Scientist: The target is a DUF2089 domain-containing protein from Planctomycetota: MDKTQTQRENWLDVLSEEDSAFLKRFLLASGSLKQLAKEYDVSYPTVRARLDRLIEKVQSYEQEHTKSEFERILLATYAEGNLSRETMKVLIRAYQNETAAE

The starting design is a 92-residue minibinder: SLKERMRRRIRILREFIRLLGKAIKSFIARVKRLKRKVKALKAEGPTPDNVKEVKRLKKIIKEVKASIKQVKAIKKDKVENHKAQKAELAAQ

In silico complex, binder last:
Amino acid sequence: MDKTQTQRENWLDVLSEEDSAFLKRFLLASGSLKQLAKEYDVSYPTVRARLDRLIEKVQSYEQEHTKSEFERILLATYAEGNLSRETMKVLIRAYQNETAAE
Amino acid sequence: SLKERMRRRIRILREFIRLLGKAIKSFIARVKRLKRKVKALKAEGPTPDNVKEVKRLKKIIKEVKASIKQVKAIKKDKVENHKAQKAELAAQ
Repeated sequence: MDKTQTQRENWLDVLSEEDSAFLKRFLLASGSLKQLAKEYDVSYPTVRARLDRLIEKVQSYEQEHTKSEFERILLATYAEGNLSRETMKVLIRAYQNETAAE
Repeated sequence: SLKERMRRRIRILREFIRLLGKAIKSFIARVKRLKRKVKALKAEGPTPDNVKEVKRLKKIIKEVKASIKQVKAIKKDKVENHKAQKAELAAQ
């Protein structure tokens, strides 16, 4: 399955096959959760909850990917002598505050 | 080699500057969102809970604005450093 390695920066990589099938049906239904609830023979709140869980999964991937890239480049910049330890701490603090609860 | 090390340092510094720009944009967007929330709370009226929340949000806005200033200054410094390192490489 080495062909999937090109997708490590792709949010689609976090989706199971079941997730992907649901997304495809959602798009084919033009975003109609009412139609999708009929297709899956479940209640509207059930389909809504399923969609919300999918959205949360994608959002979590986006947050982790962005954090990892930031940390990698920050540390590389420090290691190359382009960033002081004090400045690195300021940036880490600023980034953590961005993700803190409001 | 020296030139290879210099090119790597320059490439990494460029990526860092790009990320600082992204962070600044994200912080600015957060300030705008918080300001909209403050405006909405004020429109609801000055209940004790709303007054407390407005004060809390204004403190956060002030702190994020301070972070924006710091990151912009760091970015400006690194842009100048990047230019200097490119000139040094070109002189090799």

Where do they meet?

Colleague: The binder's two helices lie against the target's C-terminal region. There the target offers a hydrophobic patch, including Phe70, Ile73, Leu74 and Leu91, with Glu80 and Asn82 at one end and Glu98 and Glu102 at the other. All structures and outcomes here are computed, not measured.

Scientist: Taking the start as the running best, is the binder mutant F16M + S26K bad news for binding?

Colleague: Yes, predicted binding is weaker. In the first helix, Phe16 rests on the target's Ile73, Leu74, Thr77, Leu83 and Leu91, and Ser26 hydrogen-bonds to its Glu98. The mutant has no reliable pose, so the cause is unclear.

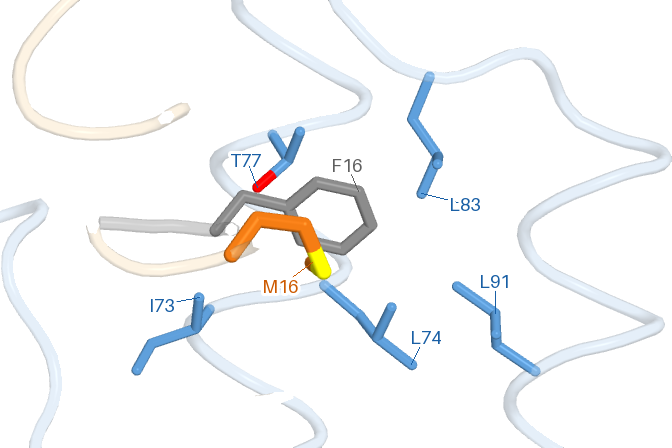
F16M near target Ile73, Leu74 and Leu91, with the old side chain gray, the new orange and target residues blue. Only one of the repeated predictions is pictured each time, with dashes for its possible hydrogen bonds; a bond that most other predictions lack is treated as absent in the text.

Scientist: Does F16M + F27M leave affinity intact?

Colleague: No, predicted affinity drops sharply, with no dependable pose. Phe27, further along that helix, lies against the target's Ala94 and Glu98. Trading two rings for flexible chains may remove too much packing at once.

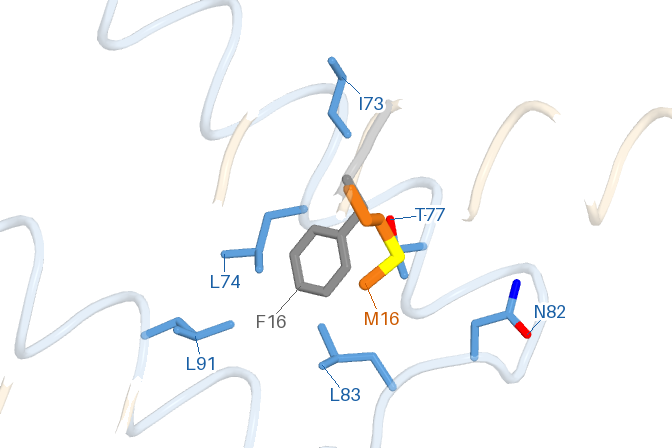
F16M overlaid on the earlier pose, near target Ile73, Leu83 and Leu91.

Scientist: Briefly: R8Q + L19I and binding?

Colleague: Little predicted effect. Gln8 gives up Arg8's salt bridge to the target's Glu80, while Ile19 keeps leucine's contacts with target Phe70 and Ile73 and adds Glu69. Both may be tolerated, or they may cancel.

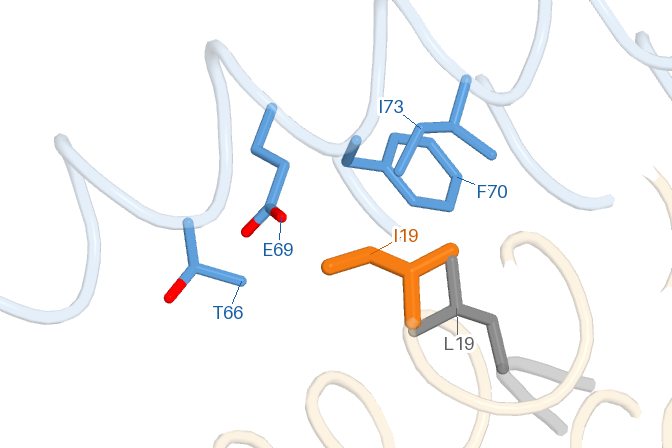
L19I beside target Glu69, Phe70 and Ile73.

Scientist: Does E15G + V71I improve complementarity?

Colleague: No, modelled binding worsens. Gly15 loses most of Glu15's contact with the target's Ile73, and glycine tends to loosen helices. On the second helix, Val71 sits against target Leu91, which the larger Ile71 only grazes.

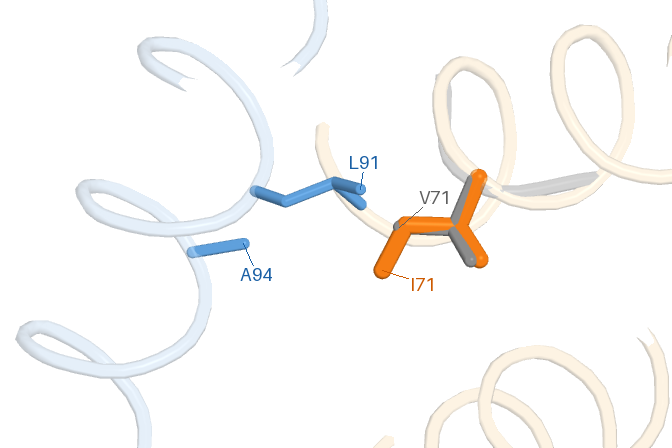
V71I near target Leu91 and Ala94.

Scientist: Can A23L + F27M be regarded as beneficial?

Colleague: Yes, the predicted gain is large, making this the running best. Ala23, in the first helix, has no steady contact, whereas Leu23 reaches the target's Phe70, Ala94, Tyr95 and Glu98, plausibly filling a hydrophobic gap. Met27 keeps contact with Glu98, and the binder's Arg30 gains a salt bridge there while losing its hydrogen bond to target Asn97's backbone. The two edits share the credit.

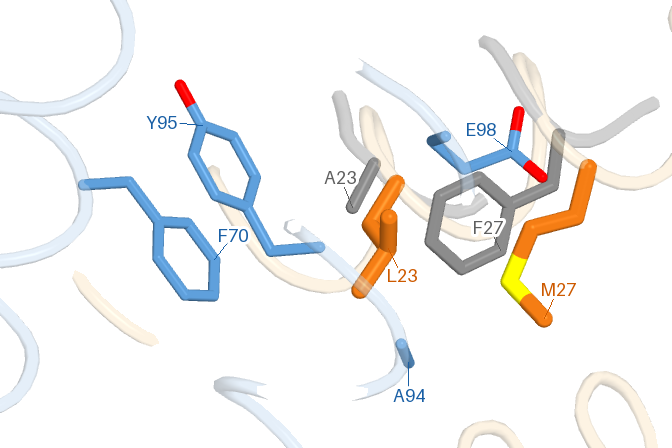
A23L + F27M beside target Phe70, Ala94, Tyr95 and Glu98.

Scientist: Is R9L + M27N bad news?

Colleague: Yes, computed binding is far worse, and the pose is uncertain. Leucine cannot replace Arg9's hydrogen bond to the backbone of target Glu80, and short, polar asparagine probably covers Glu98 less well than Met27.

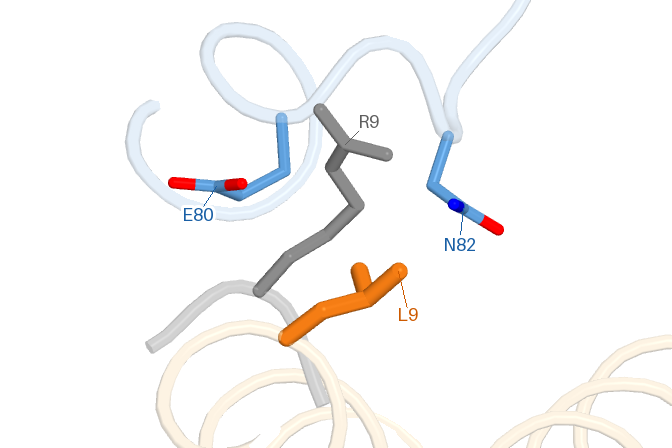
R9L near target Glu80 and Asn82.

Scientist: Does affinity survive R8Y + L23Y?

Colleague: No, it is predicted to fall steeply. Tyr8 touches the target's Glu80 without a salt bridge. Tyr23 hydrogen-bonds to the backbone of target Ala94 and Tyr95 but loses Phe70, and the binder's Glu15 and Met27 lose their packing. The ring may be too bulky there.

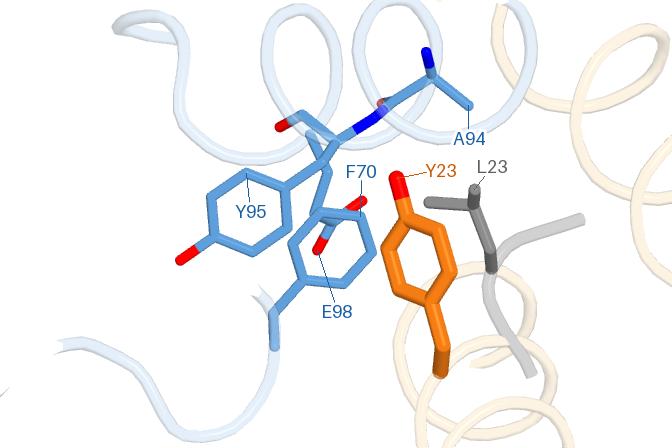
L23Y among target Phe70, Ala94, Tyr95 and Glu98.

Scientist: Briefly: R8Y + R18N?

Colleague: Essentially no predicted change, so the running best stands. Tyr8 again trades the salt bridge for packing, and Asn18 drops Arg18's faint contact with target Glu69. A few neighboring contacts also go, at no evident cost. This points to L23Y as the previous mutant's problem.

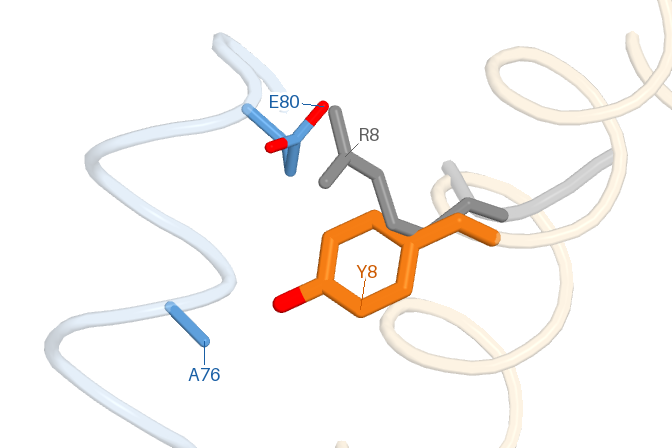
R8Y beside target Ala76 and Glu80.

Scientist: Does L23Y + Q85A make a better fit?

Colleague: No, modelled binding is much poorer, with no trustworthy pose. Tyrosine again replaces the well-packed Leu23, and alanine cannot make the hydrogen bond from Gln85, on the second helix, to target Asn82.

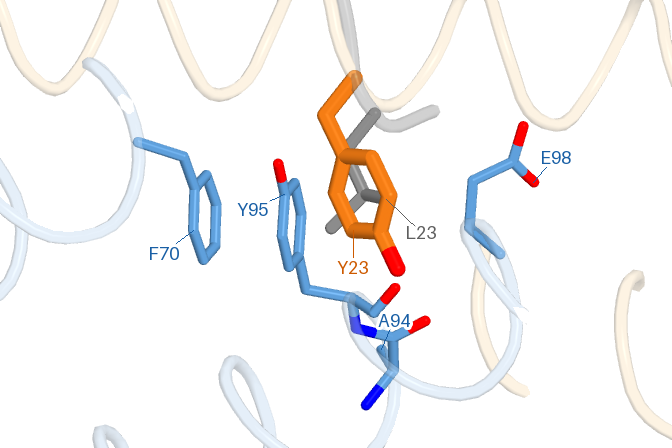
L23Y near target Phe70, Ala94 and Tyr95.

Scientist: Is L20Y + L23Y beneficial?

Colleague: No, it is predicted to be very detrimental. Leu20 rests on the target's Leu91, one helical turn from Leu23. Two large rings may crowd this patch, though the pose is too uncertain to show it.

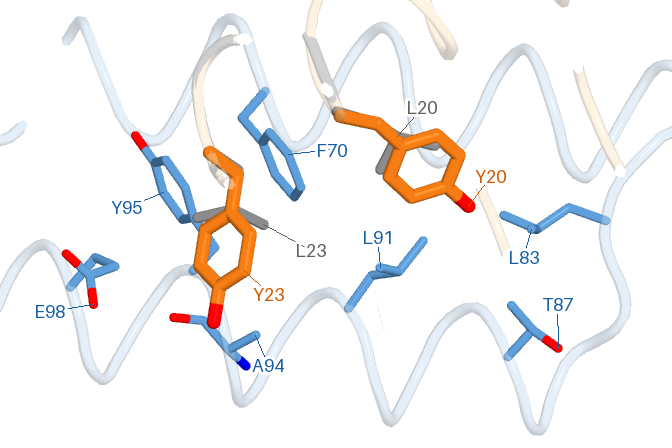
L20Y + L23Y overlaid on the earlier pose, near target Phe70, Leu91 and Tyr95.

Scientist: Is R30N + Q85N bad news?

Colleague: Yes, predicted binding suffers greatly, and no clear pose emerges. Arg30 lies along the target's Glu98 and Ala101, pairing with Glu98's charge. Asn30 is short and neutral, and Asn85 may fall short of target Asn82.

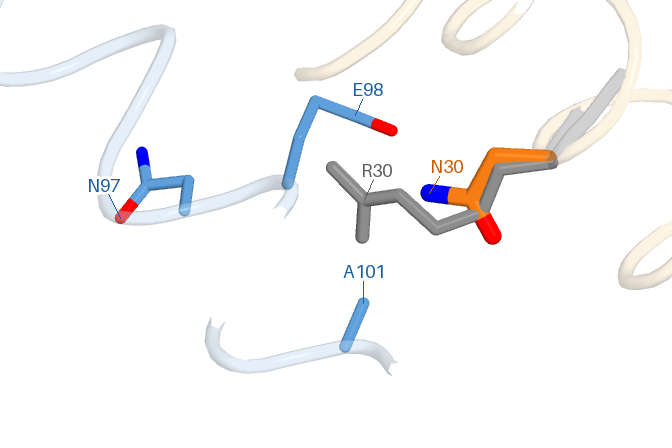
R30N overlaid on the earlier pose, near target Glu98 and Ala101.

Scientist: Does R8K + R30H preserve affinity?

Colleague: No, computed affinity drops a long way. Lys8 hardly reaches the target's Glu80, and His30 keeps Ala101 but loses Glu98. Since other mutants tolerate losing Arg8's salt bridge, Arg30's is the likelier cause.

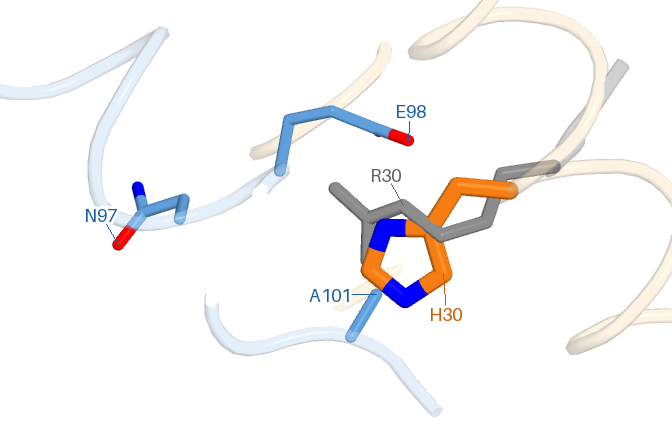
R30H near target Glu98 and Ala101.

Scientist: Briefly: L13S + R33E?

Colleague: It impairs predicted binding. Ser13 loses Leu13's packing on the target's Asn82, and the nearby hydrogen bonds from binder Arg9 and Gln85 vanish, so leucine may brace that corner. Glu33 loses Arg33's marginal contact with target Glu102 and puts negative charge near an acidic stretch.

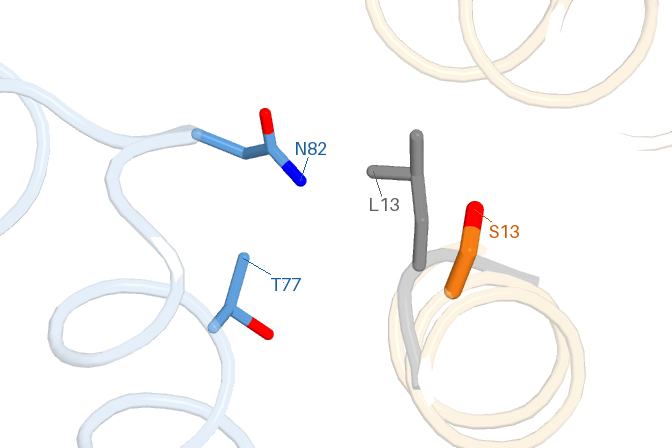
L13S near target Thr77 and Asn82.

Scientist: Does R8N + R30E improve complementarity?

Colleague: No, modelled binding worsens greatly, without a credible pose. Both arginines' salt bridges are forfeited, and Glu30 would probably repel the target's Glu98.

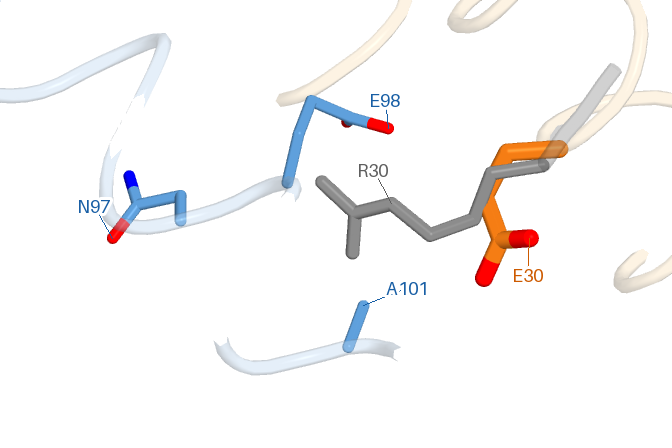
R30E overlaid on the earlier pose, near target Glu98 and Ala101.

Scientist: Can L23T + Q70Y be called beneficial?

Colleague: No, the predicted loss is large. On the second helix, Tyr70 touches the target's Val90 just as Gln70 does. Thr23, smaller and more polar than leucine, has no lasting contact, which probably reopens the gap beside target Phe70 and Tyr95.

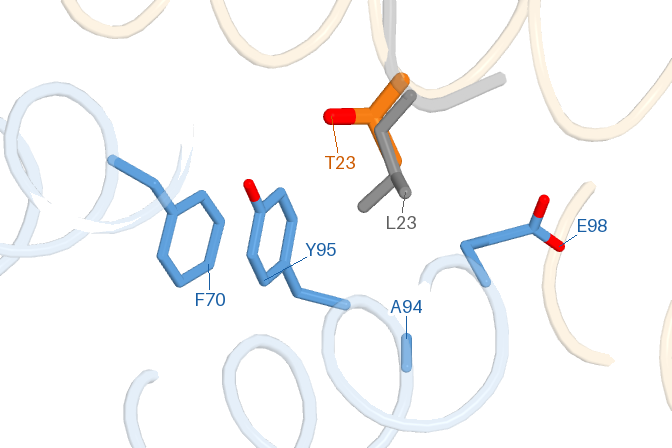
L23T near target Phe70, Ala94 and Tyr95.

Scientist: Is S26K + E80A bad news?

Colleague: No, it's good news in the predictions, and becomes the running best. Lys26 exchanges serine's hydrogen bond to the target's Glu98 for a salt bridge with its Glu102. The binder's position 80, on the second helix, has no steady contact either way, though removing its negative charge might help against an acidic surface.

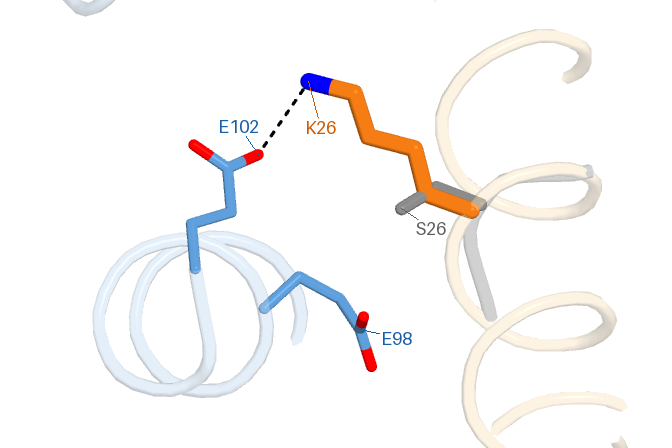
S26K near target Glu98 and Glu102.

Scientist: Does F16M + K78L leave affinity intact?

Colleague: Predicted affinity actually increases, so both edits carry forward. Met16 keeps the target's Ile73, Leu74 and Thr77, giving up Leu83 and Leu91 but gaining Phe70. On the second helix, Leu78 loses lysine's hydrogen bond to target Asn82's backbone and just brushes Asn82 and Leu83. F16M appeared in two poorer mutants, so context seems to matter, perhaps Leu23 or Leu78. The contacts don't settle it.

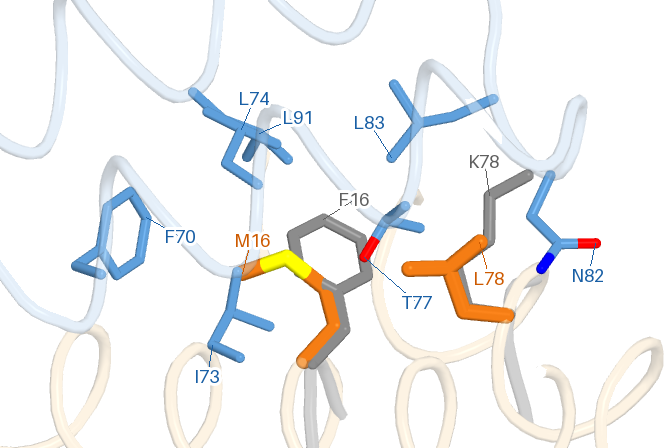
F16M + K78L near target Phe70, Ile73, Leu74, Asn82 and Leu83.

Scientist: Briefly: M16Y + Q70F?

Colleague: It severely impairs predicted binding, leaving no reliable pose. Tyr16 would push a hydroxyl into the hydrophobic patch that Met16 covers, and the binder's Phe70 would put a ring by target Val90. Either could be responsible.

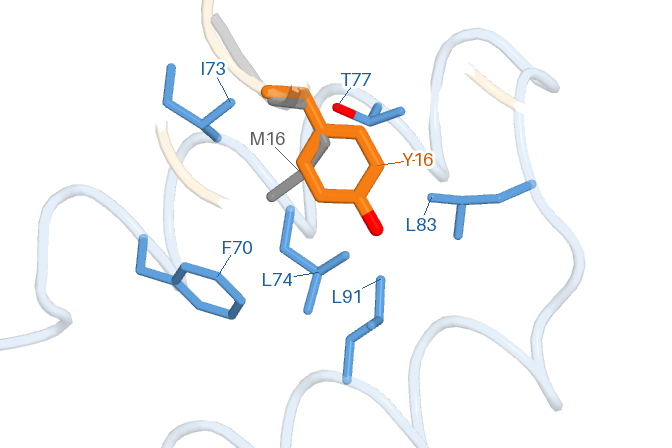
M16Y overlaid on the earlier pose, near target Phe70, Ile73 and Leu74.

Scientist: Which design is best overall?

Colleague: The one carrying F16M + A23L + S26K + F27M + K78L + E80A, which has a confidently modelled interface and is predicted to bind far better than the start: SLKERMRRRIRILREMIRLLGKLIKKMIARVKRLKRKVKALKAEGPTPDNVKEVKRLKKIIKEVKASIKQVKAIKKDLVANHKAQKAELAAQ

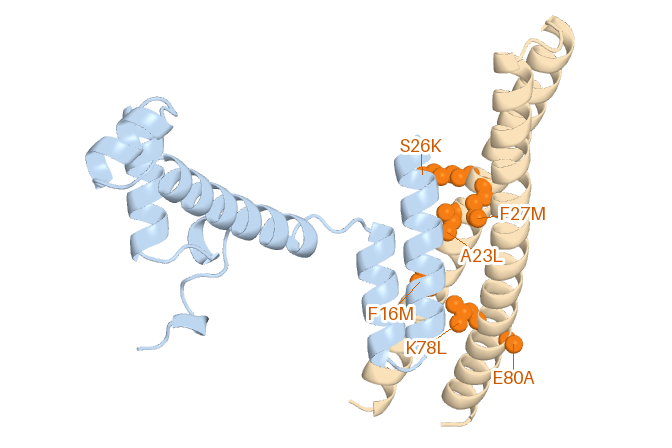
The final complex, with the target pale blue, the binder pale orange and changed side chains as orange spheres.

Scientist: So what does this target want from a binder?

Colleague: The predictions favor a hydrophobic stripe along the first helix, at binder positions 12, 16, 19, 20 and 23, supported by Val71 and Ile74 on the second. Leucine at 23, against the target's Phe70 and Tyr95, does better than smaller or bulkier residues. Methionine suits 16 and 27 in designs that have Leu23.

They also favor long, positive side chains at the acidic end, with binder Arg30 facing target Glu98 and Lys26 facing Glu102. At the other end, they favor keeping binder Arg9, Leu13 and Gln85 around target Glu80 and Asn82, while position 8 looks more forgiving.

The edits to avoid are tyrosine at 16, 20 or 23, small polar residues at 13, 23 or 27, glycine at 15, and neutral or acidic replacements for Arg30. Every mutant pairs two edits, so each single-position preference remains an inference.